The target was a bacterial restriction endonuclease subunit S.

Target sequence: MKAKDLKNSILQMAVEGKLVPQDPNDEPASVLLERIREEKHKLIAEGKAKFSKGGESIIYIGSDGSPYEKRVDAKGRVTSDKCIANEVPFEELPEGWAWARLETVYNFIDYRGKTPHKSPSGVRLMTASNIRQGYIDYTREEYISEDEYATRLSRGETHRGDLLFTTEAPMGYCAICEMKRCSCGQRVITLQNYGTAGPDNALFCQIILSPLFQIQVKDHATGTTAKGIKAAVLKELFLPLPPLAEQRRIVERVNELMPLVEEYGELEDAREELDAALPGRLRKSVLQLAVQGGLVPQDPADEPAGVLLER

Starting binder: DRARKRRLLEELADIAQYMEDSIRSGSPSSKDFRRFLEESGSSSSSSWRRIYDGLKDYIALFDAEAS

Backbone model:
Amino acid sequence: MKAKDLKNSILQMAVEGKLVPQDPNDEPASVLLERIREEKHKLIAEGKAKFSKGGESIIYIGSDGSPYEKRVDAKGRVTSDKCIANEVPFEELPEGWAWARLETVYNFIDYRGKTPHKSPSGVRLMTASNIRQGYIDYTREEYISEDEYATRLSRGETHRGDLLFTTEAPMGYCAICEMKRCSCGQRVITLQNYGTAGPDNALFCQIILSPLFQIQVKDHATGTTAKGIKAAVLKELFLPLPPLAEQRRIVERVNELMPLVEEYGELEDAREELDAALPGRLRKSVLQLAVQGGLVPQDPADEPAGVLLER
Amino acid sequence: DRARKRRLLEELADIAQYMEDSIRSGSPSSKDFRRFLEESGSSSSSSWRRIYDGLKDYIALFDAEAS
């Protein structure tokens, strides 16, 4: 589909820093990451977030221009410091950008292992059938009781504006939560900012749907019949993080271009429909003339429709 | 408002041209993206030329409506 390819190209250019120019006066993404790290530490101290398994990830560009990753334990000790050039999607980030793992940027709220007891009414339950590619399909309505909802809050609470990610059936879909109050099924992970510091979620919904992120999801999927990605693996996937001011400009540009891509797609669909109809109508007309007008083709190599019309 | 929409349509055409050039040159930075396009059944460099041409046709229709 031509429109879909154009959409994916826009998203890929966005994540490569090629959609809008960099501004050297922008606060670099490393400063945003420091604020996110500070907020995460506060939440950990309050018992509202957990230490990252394998240690805290700090990614930086070494003097050789390659990306490196330090892992820092709960005591602040560096437990590893290695080049990750073979792990990141590409090495050359724009000025002021940074690589980050998904868990560095977002707190995971995961209801896996807490099978919801559904009810005819109550608190809305968002499942993988509701989460589409950048939007929510509300057609399937599922609910849990107030009591069931209350028991699920031990895992955290999904808020309006949070990202909702499907781990399987479908794998890799993402949308922004629009509900003031809801819970999620076992196949939907809520990606929530650490406190008040965080990236632009409208942009990061698009980054997750981009080719850069989707290829990582596919490469790390498991299962033979139904593909899925485990939360522990998803936490380790890479995101390019622009300066916060640039994130806003990227979203503005994406939002300006995508409606025009849709219009282009509609024009191309109409053109393809007309092209398909025109050859069929012409063949039907030639066959009708052969039956009605006494045209008697001796073999299938008889004159093309254009020659018949010239006469 | 109309001038802005026209500039945005030209930007879409420029993106299509960029994609054609990138695929034709075999840029290393687009390796995973090309793999993604191939796995999703997506287009060759000539397909991007057709997208560019379609966008230029759209711009021509847009310009004609202004007159």
């Amino acid at each position: 589909m031509k429109a879909k390819d154009l959409k994916n190209s826009i998203l890929q250019m966005a994540v490569e820093g090629k959609l809008v120019p960099q501004d050297p006066n922008d606060e670099p993404a490393s400063v945003l990451l420091e604020r996110i790290r500070e907020e995460k530490h506060k939440l950990i101290a309050e018992g509202k977030a957990k230490f990252s398994k394998g240690g805290e990830s700090i990614i930086y560009i070494g003097s050789d221009g390659s990306p490196y990753e330090k892992r820092v334990d709960a005591k602040g000790r560096v437990t590893s410091d290695k080049c990750i050039a073979n792990e990141v999607p590409f090495e050359e980030l724009p000025e002021g950008w940074a690589w980050a793992r998904l868990e560095t940027v977002y707190n995971f709220i995961d209801y896996r292992g807490k099978t919801p007891h559904k009810s005819p009414s109550g608190v809305r339950l968002m499942t993988a059938s509701n989460i589409r590619q950048g939007y929510i399909d509300y057609t399937r309505e599922e609910y849990i009781s107030e009591d069931e909802y209350a028991t699920r809050l031990s895992r955290g609470e999904t808020h309006r504006g949070d990202l909702l990610f499907t781990t399987e059936a479908p794998m890799g879909y993402c949308a922004i939560c629009e509900m003031k109050r809801c819970s999620c099924g076992q196949r939907v992970i809520t990606l929530q900012n650490y406190g008040t510091a965080g990236p632009d979620n409208a942009l990061f919904c698009q980054i997750i749907l981009s080719p850069l992120f989707q290829i990582q999801v596919k490469d790390h999927a498991t299962g033979t019949t139904a593909k899925g990605i485990k939360a522990a693996v998803l936490k380790e996937l890479f995101l390019p993080l622009p300066p916060l001011a640039e994130q806003r400009r990227i979203v503005e540009r994406v939002n300006e271009l995508m409606p025009l891509v849709e219009e282009y797609g509609e024009l191309e669909d109409a053109r393809e429909e007309l092209d398909a109809a025109l050859p069929g109508r012409l063949r039907k007309s030639v066959l009708q003339l052969a039956v009605q007008g006494g045209l008697v083709p001796q073999d299938p190599a008889d004159e093309p429709a254009g020659v018949l019309l010239e006469r | 408002d109309r001038a802005r929409k026209r500039r945005l349509l030209e930007e879409l055409a420029d993106i299509a041209q960029y994609m054609e050039d990138s695929i034709r040159s075999g840029s290393p930075s687009s390796k995973d993206f090309r793999r993604f396009l191939e796995e999703s059944g997506s287009s060759s460099s000539s397909s991007w030329r057709r997208i560019y041409d379609g966008l230029k046709d759209y711009i021509a229709l847009f310009d004609a409506e202004a007159s």

All structures and effects described here came from a predictive model, not from measurement, and real binding may differ.

## Mutant 1

Y58→K reduced predicted binding. In binder helix 3, the tyrosine had hydrogen-bonded to target E263 and lain against E263, Y264 and L267. Lysine formed a salt bridge with E263 but lost Y264, while binder L55 left target L6. The new charge pair apparently did not repay the lost packing, and the starting binder remained the parent sequence.

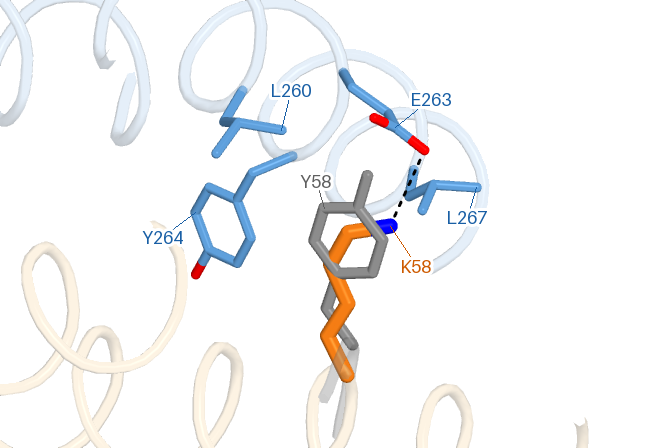
Y58→K near target E263, Y264 and L267, with the old side chain in gray, the new one in orange and target residues in blue. Each close-up shows one of several predicted models, with close polar atoms joined by dashes; the text follows the consensus of the predictions, so the two can differ.

## Mutant 2

With R50→E, predicted affinity increased. The helix 3 arginine had no steady partner on the target, and the glutamate only grazed target K2, although an acid probably suited that lysine's surroundings better. Elsewhere, binder L12 and I15 gained contact with target I10 and S9, and binder Y18 hydrogen-bonded to target E16. This mutant became the parent sequence.

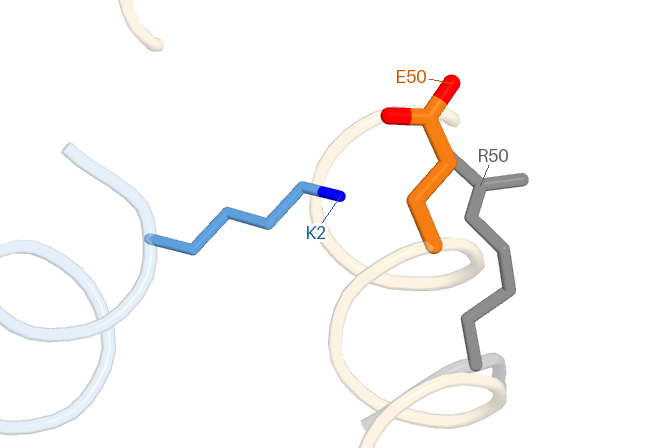
R50→E beside target K2.

## Mutant 3

K31→R, in helix 2, left predicted binding essentially unchanged. The lysine had made no lasting contact, and the arginine merely brushed target P89, as might be expected of a conservative exchange at the rim of an interface. The parent sequence was retained.

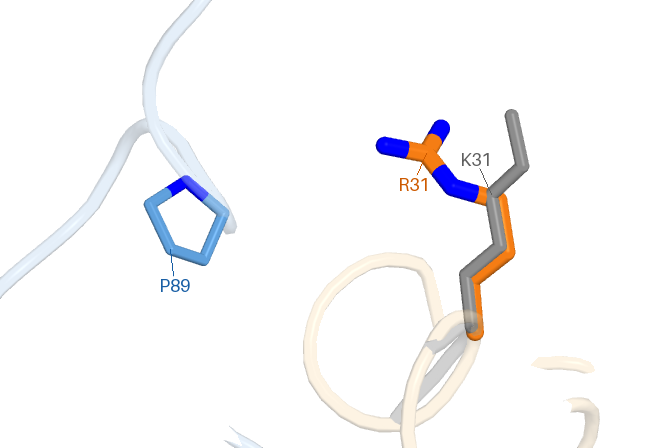
K31→R beside target P89.

## Mutant 4

R4→E + E11→K + F36→I was inferior by the score and was set aside. The charge reversals in helix 1 replaced salt bridges to target E256 and R253 with close approaches between like charges. In helix 2, the isoleucine kept target P211 and added I215. Repulsion was a plausible cause, though the mutations were not tested separately.

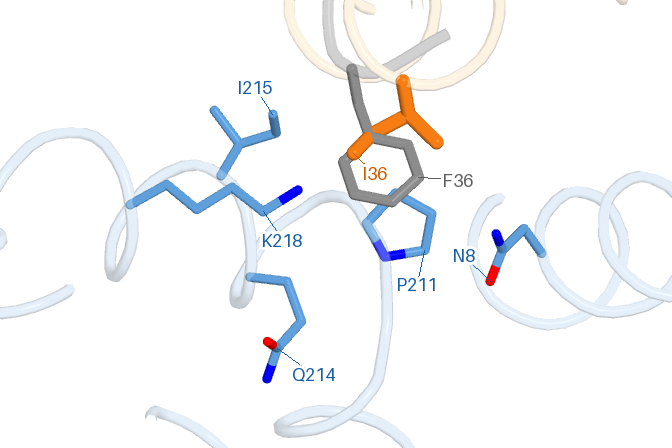
F36→I near target N8, P211 and I215.

## Mutant 5

Predicted binding was stronger with K31→R + D32→Y + Y58→L. Binder R31 now hydrogen-bonded to the backbone of target P89. Where the aspartate in helix 2 had touched only target I215, the tyrosine spread across P89, L212, I215 and Q216, a largely nonpolar patch suited to a ring. Binder L58 gave up target E263 but preserved the packing against Y264 and L267.

Since K31→R alone had been neutral, the gain probably involved one or both of the other mutations. All three entered the parent sequence.

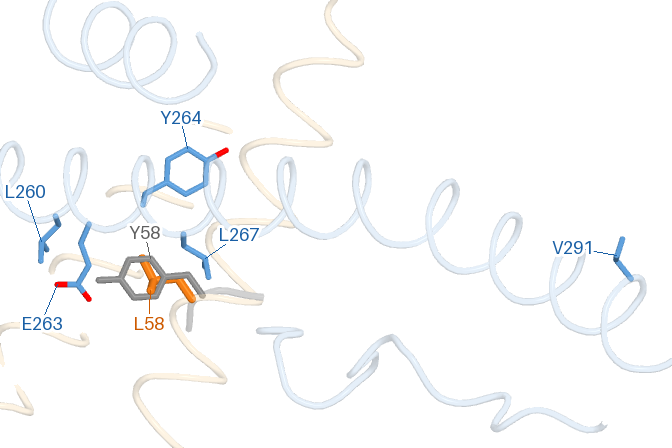
Y58→L near target E263, Y264 and L267.

## Mutant 6

By the model, F36→Y + S47→F + I51→V was far less likely to bind. Binder F36 had rested on target P211, Q214 and I215. Tyrosine kept P211 but traded the others for hydrogen bonds to D5 and N8. In helix 3, the new phenylalanine met target K2, and the shorter valine no longer reached target L6. The added hydrogen bonds did not rescue the combination, and none of it was kept.

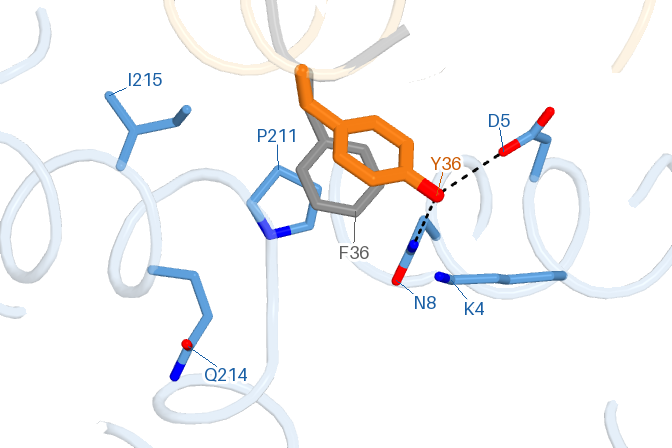
F36→Y among target D5, N8, P211, Q214 and I215.

## Mutant 7

F36→Y + S40→R + I51→V sharply decreased predicted affinity. The tyrosine again bonded to target D5 and N8. Arginine, replacing a helix 2 serine with no steady contact, formed a salt bridge with target D5 but also approached the positive K4. The valine retained target Y264 and lost K2 and L6. Suspicion fell on the mutations shared with mutant 6, without proof against either, and the parent sequence stood.

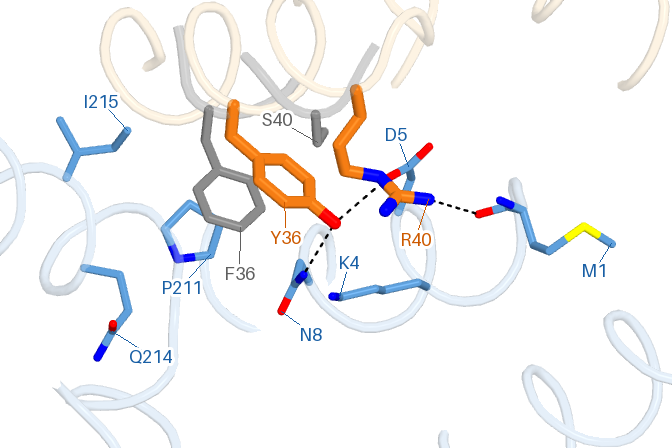
F36→Y + S40→R near target K4, D5, N8 and P211.

## Mutant 8

On its own, S47→F was far inferior by the score and was discarded. The serine had not steadily engaged the target, whereas the ring lay against target K2 and D5. Neighboring binder W48 exchanged its hydrogen bond to target S9 for simple packing. A bulky nonpolar group probably fitted poorly against these charged residues, and it may also have contributed to the result of mutant 6.

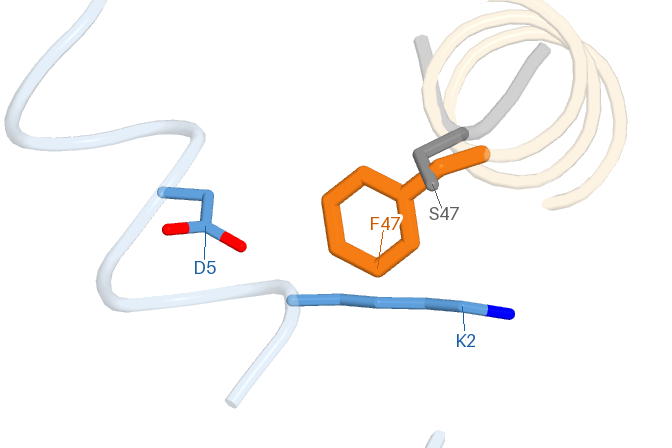
S47→F beside target K2 and D5.

## Mutant 9

Predicted binding was much weaker for S22→Q + S30→D + I51→V. Position 22 in helix 1 made no stable contact before or after. In the following loop, S30 had skimmed target Q12 and E16. Aspartate hydrogen-bonded to Q12 and touched F90, but brought its negative charge close to E16. The valine once more lost target L6. Either the repulsion or the lost packing could have mattered, and the mutant was dropped.

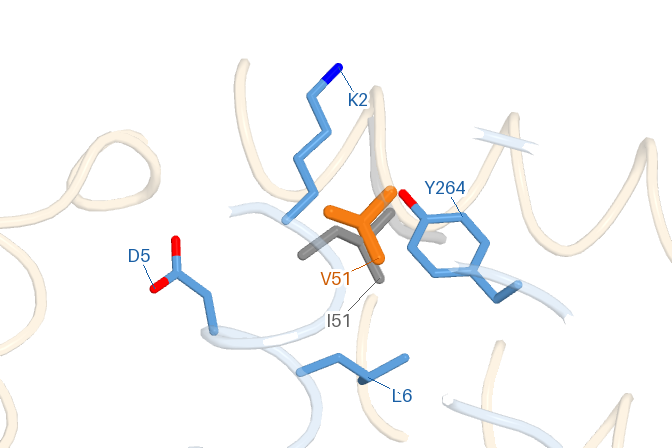
I51→V near target K2, L6 and Y264.

## Mutant 10

S29→I + Y32→K + F33→W reduced predicted binding, and the binder shifted on the target. Loop residue 29 lost its hydrogen bonds to target Q12 and E16. The lysine left the tyrosine's patch for target F90 and the backbone of E92. In helix 2, F33 had covered target N8, S9, Q12 and P211, whereas tryptophan kept Q12 and reached V15, E16, F90 and L212. With so much rearranged, no single cause emerged, and the parent sequence was kept.

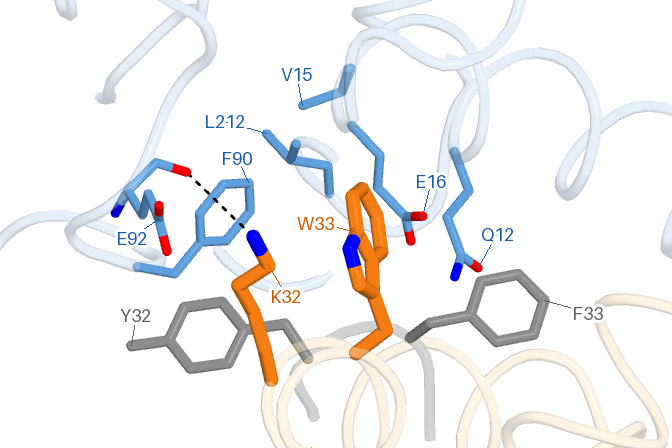
Y32→K + F33→W near target Q12, E16, F90 and E92, with the old binder overlaid on the new pose.

## Mutant 11

M19→L greatly decreased predicted affinity and was not adopted. Both side chains, in helix 1, packed against target S9 and Q12, so the direct contacts did not explain the result. Binder Y18 lost its packing against target E16, and binder W48 its hydrogen bond to S9. The branched leucine may have disturbed neighbors that the flexible methionine accommodated.

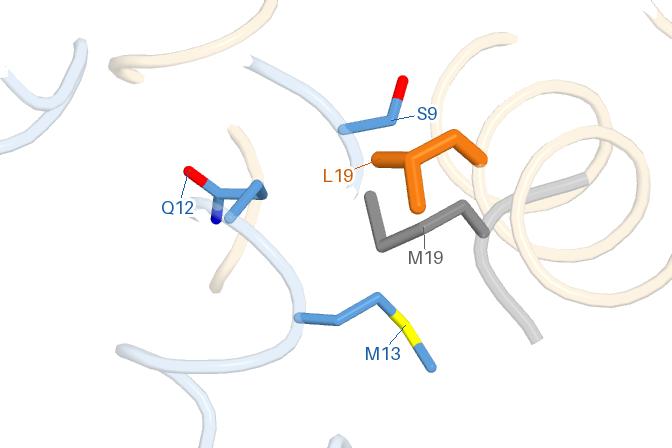
M19→L near target S9, Q12 and M13.

## Mutant 12

R31→F was about level with the parent sequence by the score. The hydrogen bond to the backbone of target P89 disappeared, and the phenylalanine found no steady partner. Together with mutant 3, this suggested that position 31 contributed little. The arginine stayed.

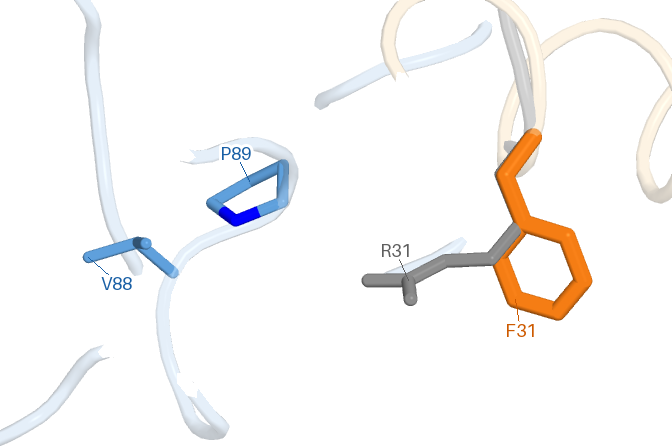
R31→F beside target V88 and P89.

## Mutant 13

E11→M made the design much less likely to bind, by the model. The glutamate's salt bridge with target R253 was lost, and methionine joined the hydrophobic L257, L260 and V261 as the binder shifted. Binder D14 took over R253, but binder R4 lost target E256 and binder K5 left target L260. E11 seemed to have helped hold helix 1 in register, and it was retained.

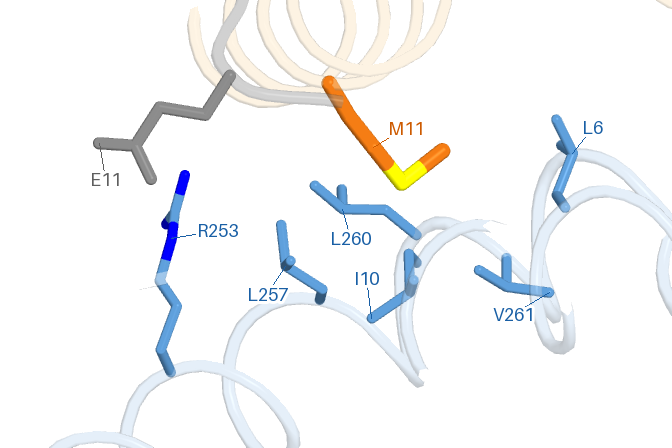
E11→M near target R253, L257, L260 and V261.

## Mutant 14

Y18→H + Y32→F + F33→K gave weaker predicted binding and was not carried forward. In helix 1, histidine preserved the hydrogen bond to target E16 and the contacts with M13 and K18. Binder F32 still covered much of the tyrosine's patch. The greatest change was at position 33, where lysine surrendered all the ring's packing for a salt bridge with target E16. That trade was a likely, though unisolated, cause.

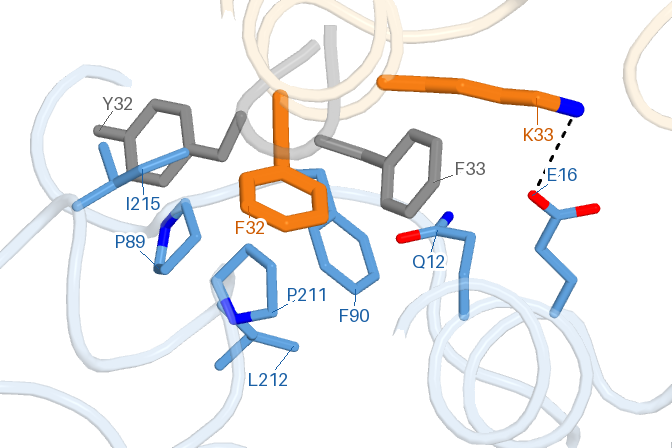
Y32→F + F33→K near target E16, P89, P211 and L212.

## Mutant 15

Predicted binding was greatly reduced by L8→I + L12→E + L55→N, and the parent sequence was retained. Position 8 kept the same partners. Binder L12, in helix 1, had nestled among target L6, I10, L257, L260 and V261, of which glutamate touched only L6. In helix 3, the asparagine kept target Y264 but lost L6. Placing charged and polar groups at this hydrophobic cluster probably accounted for much of the loss.

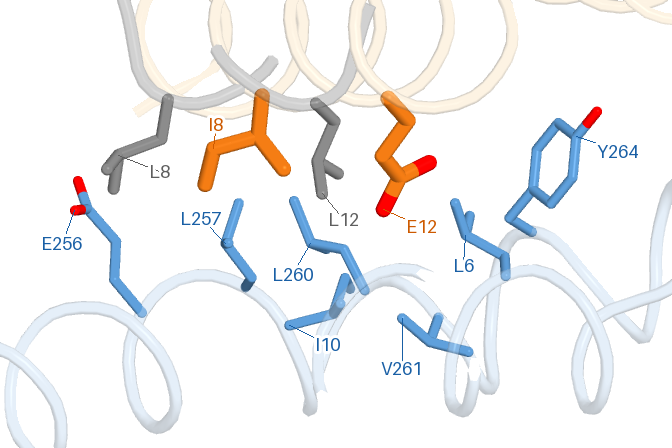
L8→I + L12→E near target L6, I10, L257, L260 and V261.

## What the predictions favored

The best design overall was mutant 5, which differed from the start by K31→R + D32→Y + R50→E + Y58→L and had a confidently predicted interface.

Final binder: DRARKRRLLEELADIAQYMEDSIRSGSPSSRYFRRFLEESGSSSSSSWREIYDGLKDLIALFDAEAS

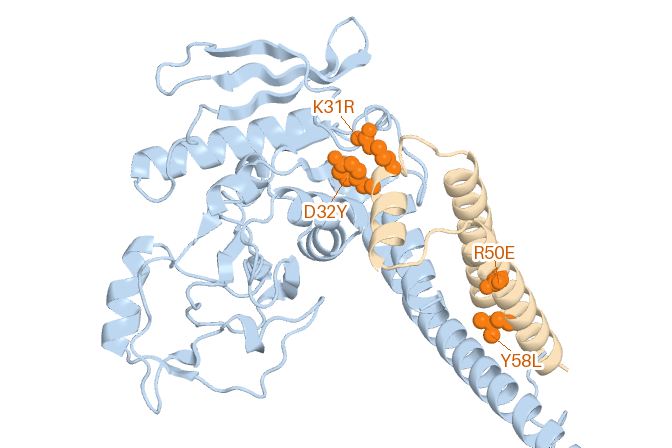
The final complex, with the target in pale blue, the binder in pale orange and side chains that differ from the start as orange spheres.

The predictions favored a nonpolar center, with binder L8 and L12 against the target surface around L257 and L260, and binder I51, L55 and L58 along target L6, Y264 and L267. Methionine was strongly preferred to leucine at binder position 19. Aromatic residues at 32, 33 and 36 covered the target patch around P89, P211 and I215, while binder Y18 and S29 hydrogen-bonded to target E16. Complementary charges bordered these contacts, with binder R4, E11 and E50 paired with target E256, R253 and K2. Position 31 was tolerant.

Single mutations argued against methionine at 11, a bulky ring at 47 and lysine at 58. With less certainty, the combinations argued against like charges across the interface, polar residues at 12 and 55, lysine at 32 or 33, tyrosine at 36 and valine at 51. Where a new salt bridge or hydrogen bond came at the expense of existing packing, the model generally preferred the design that kept the packing.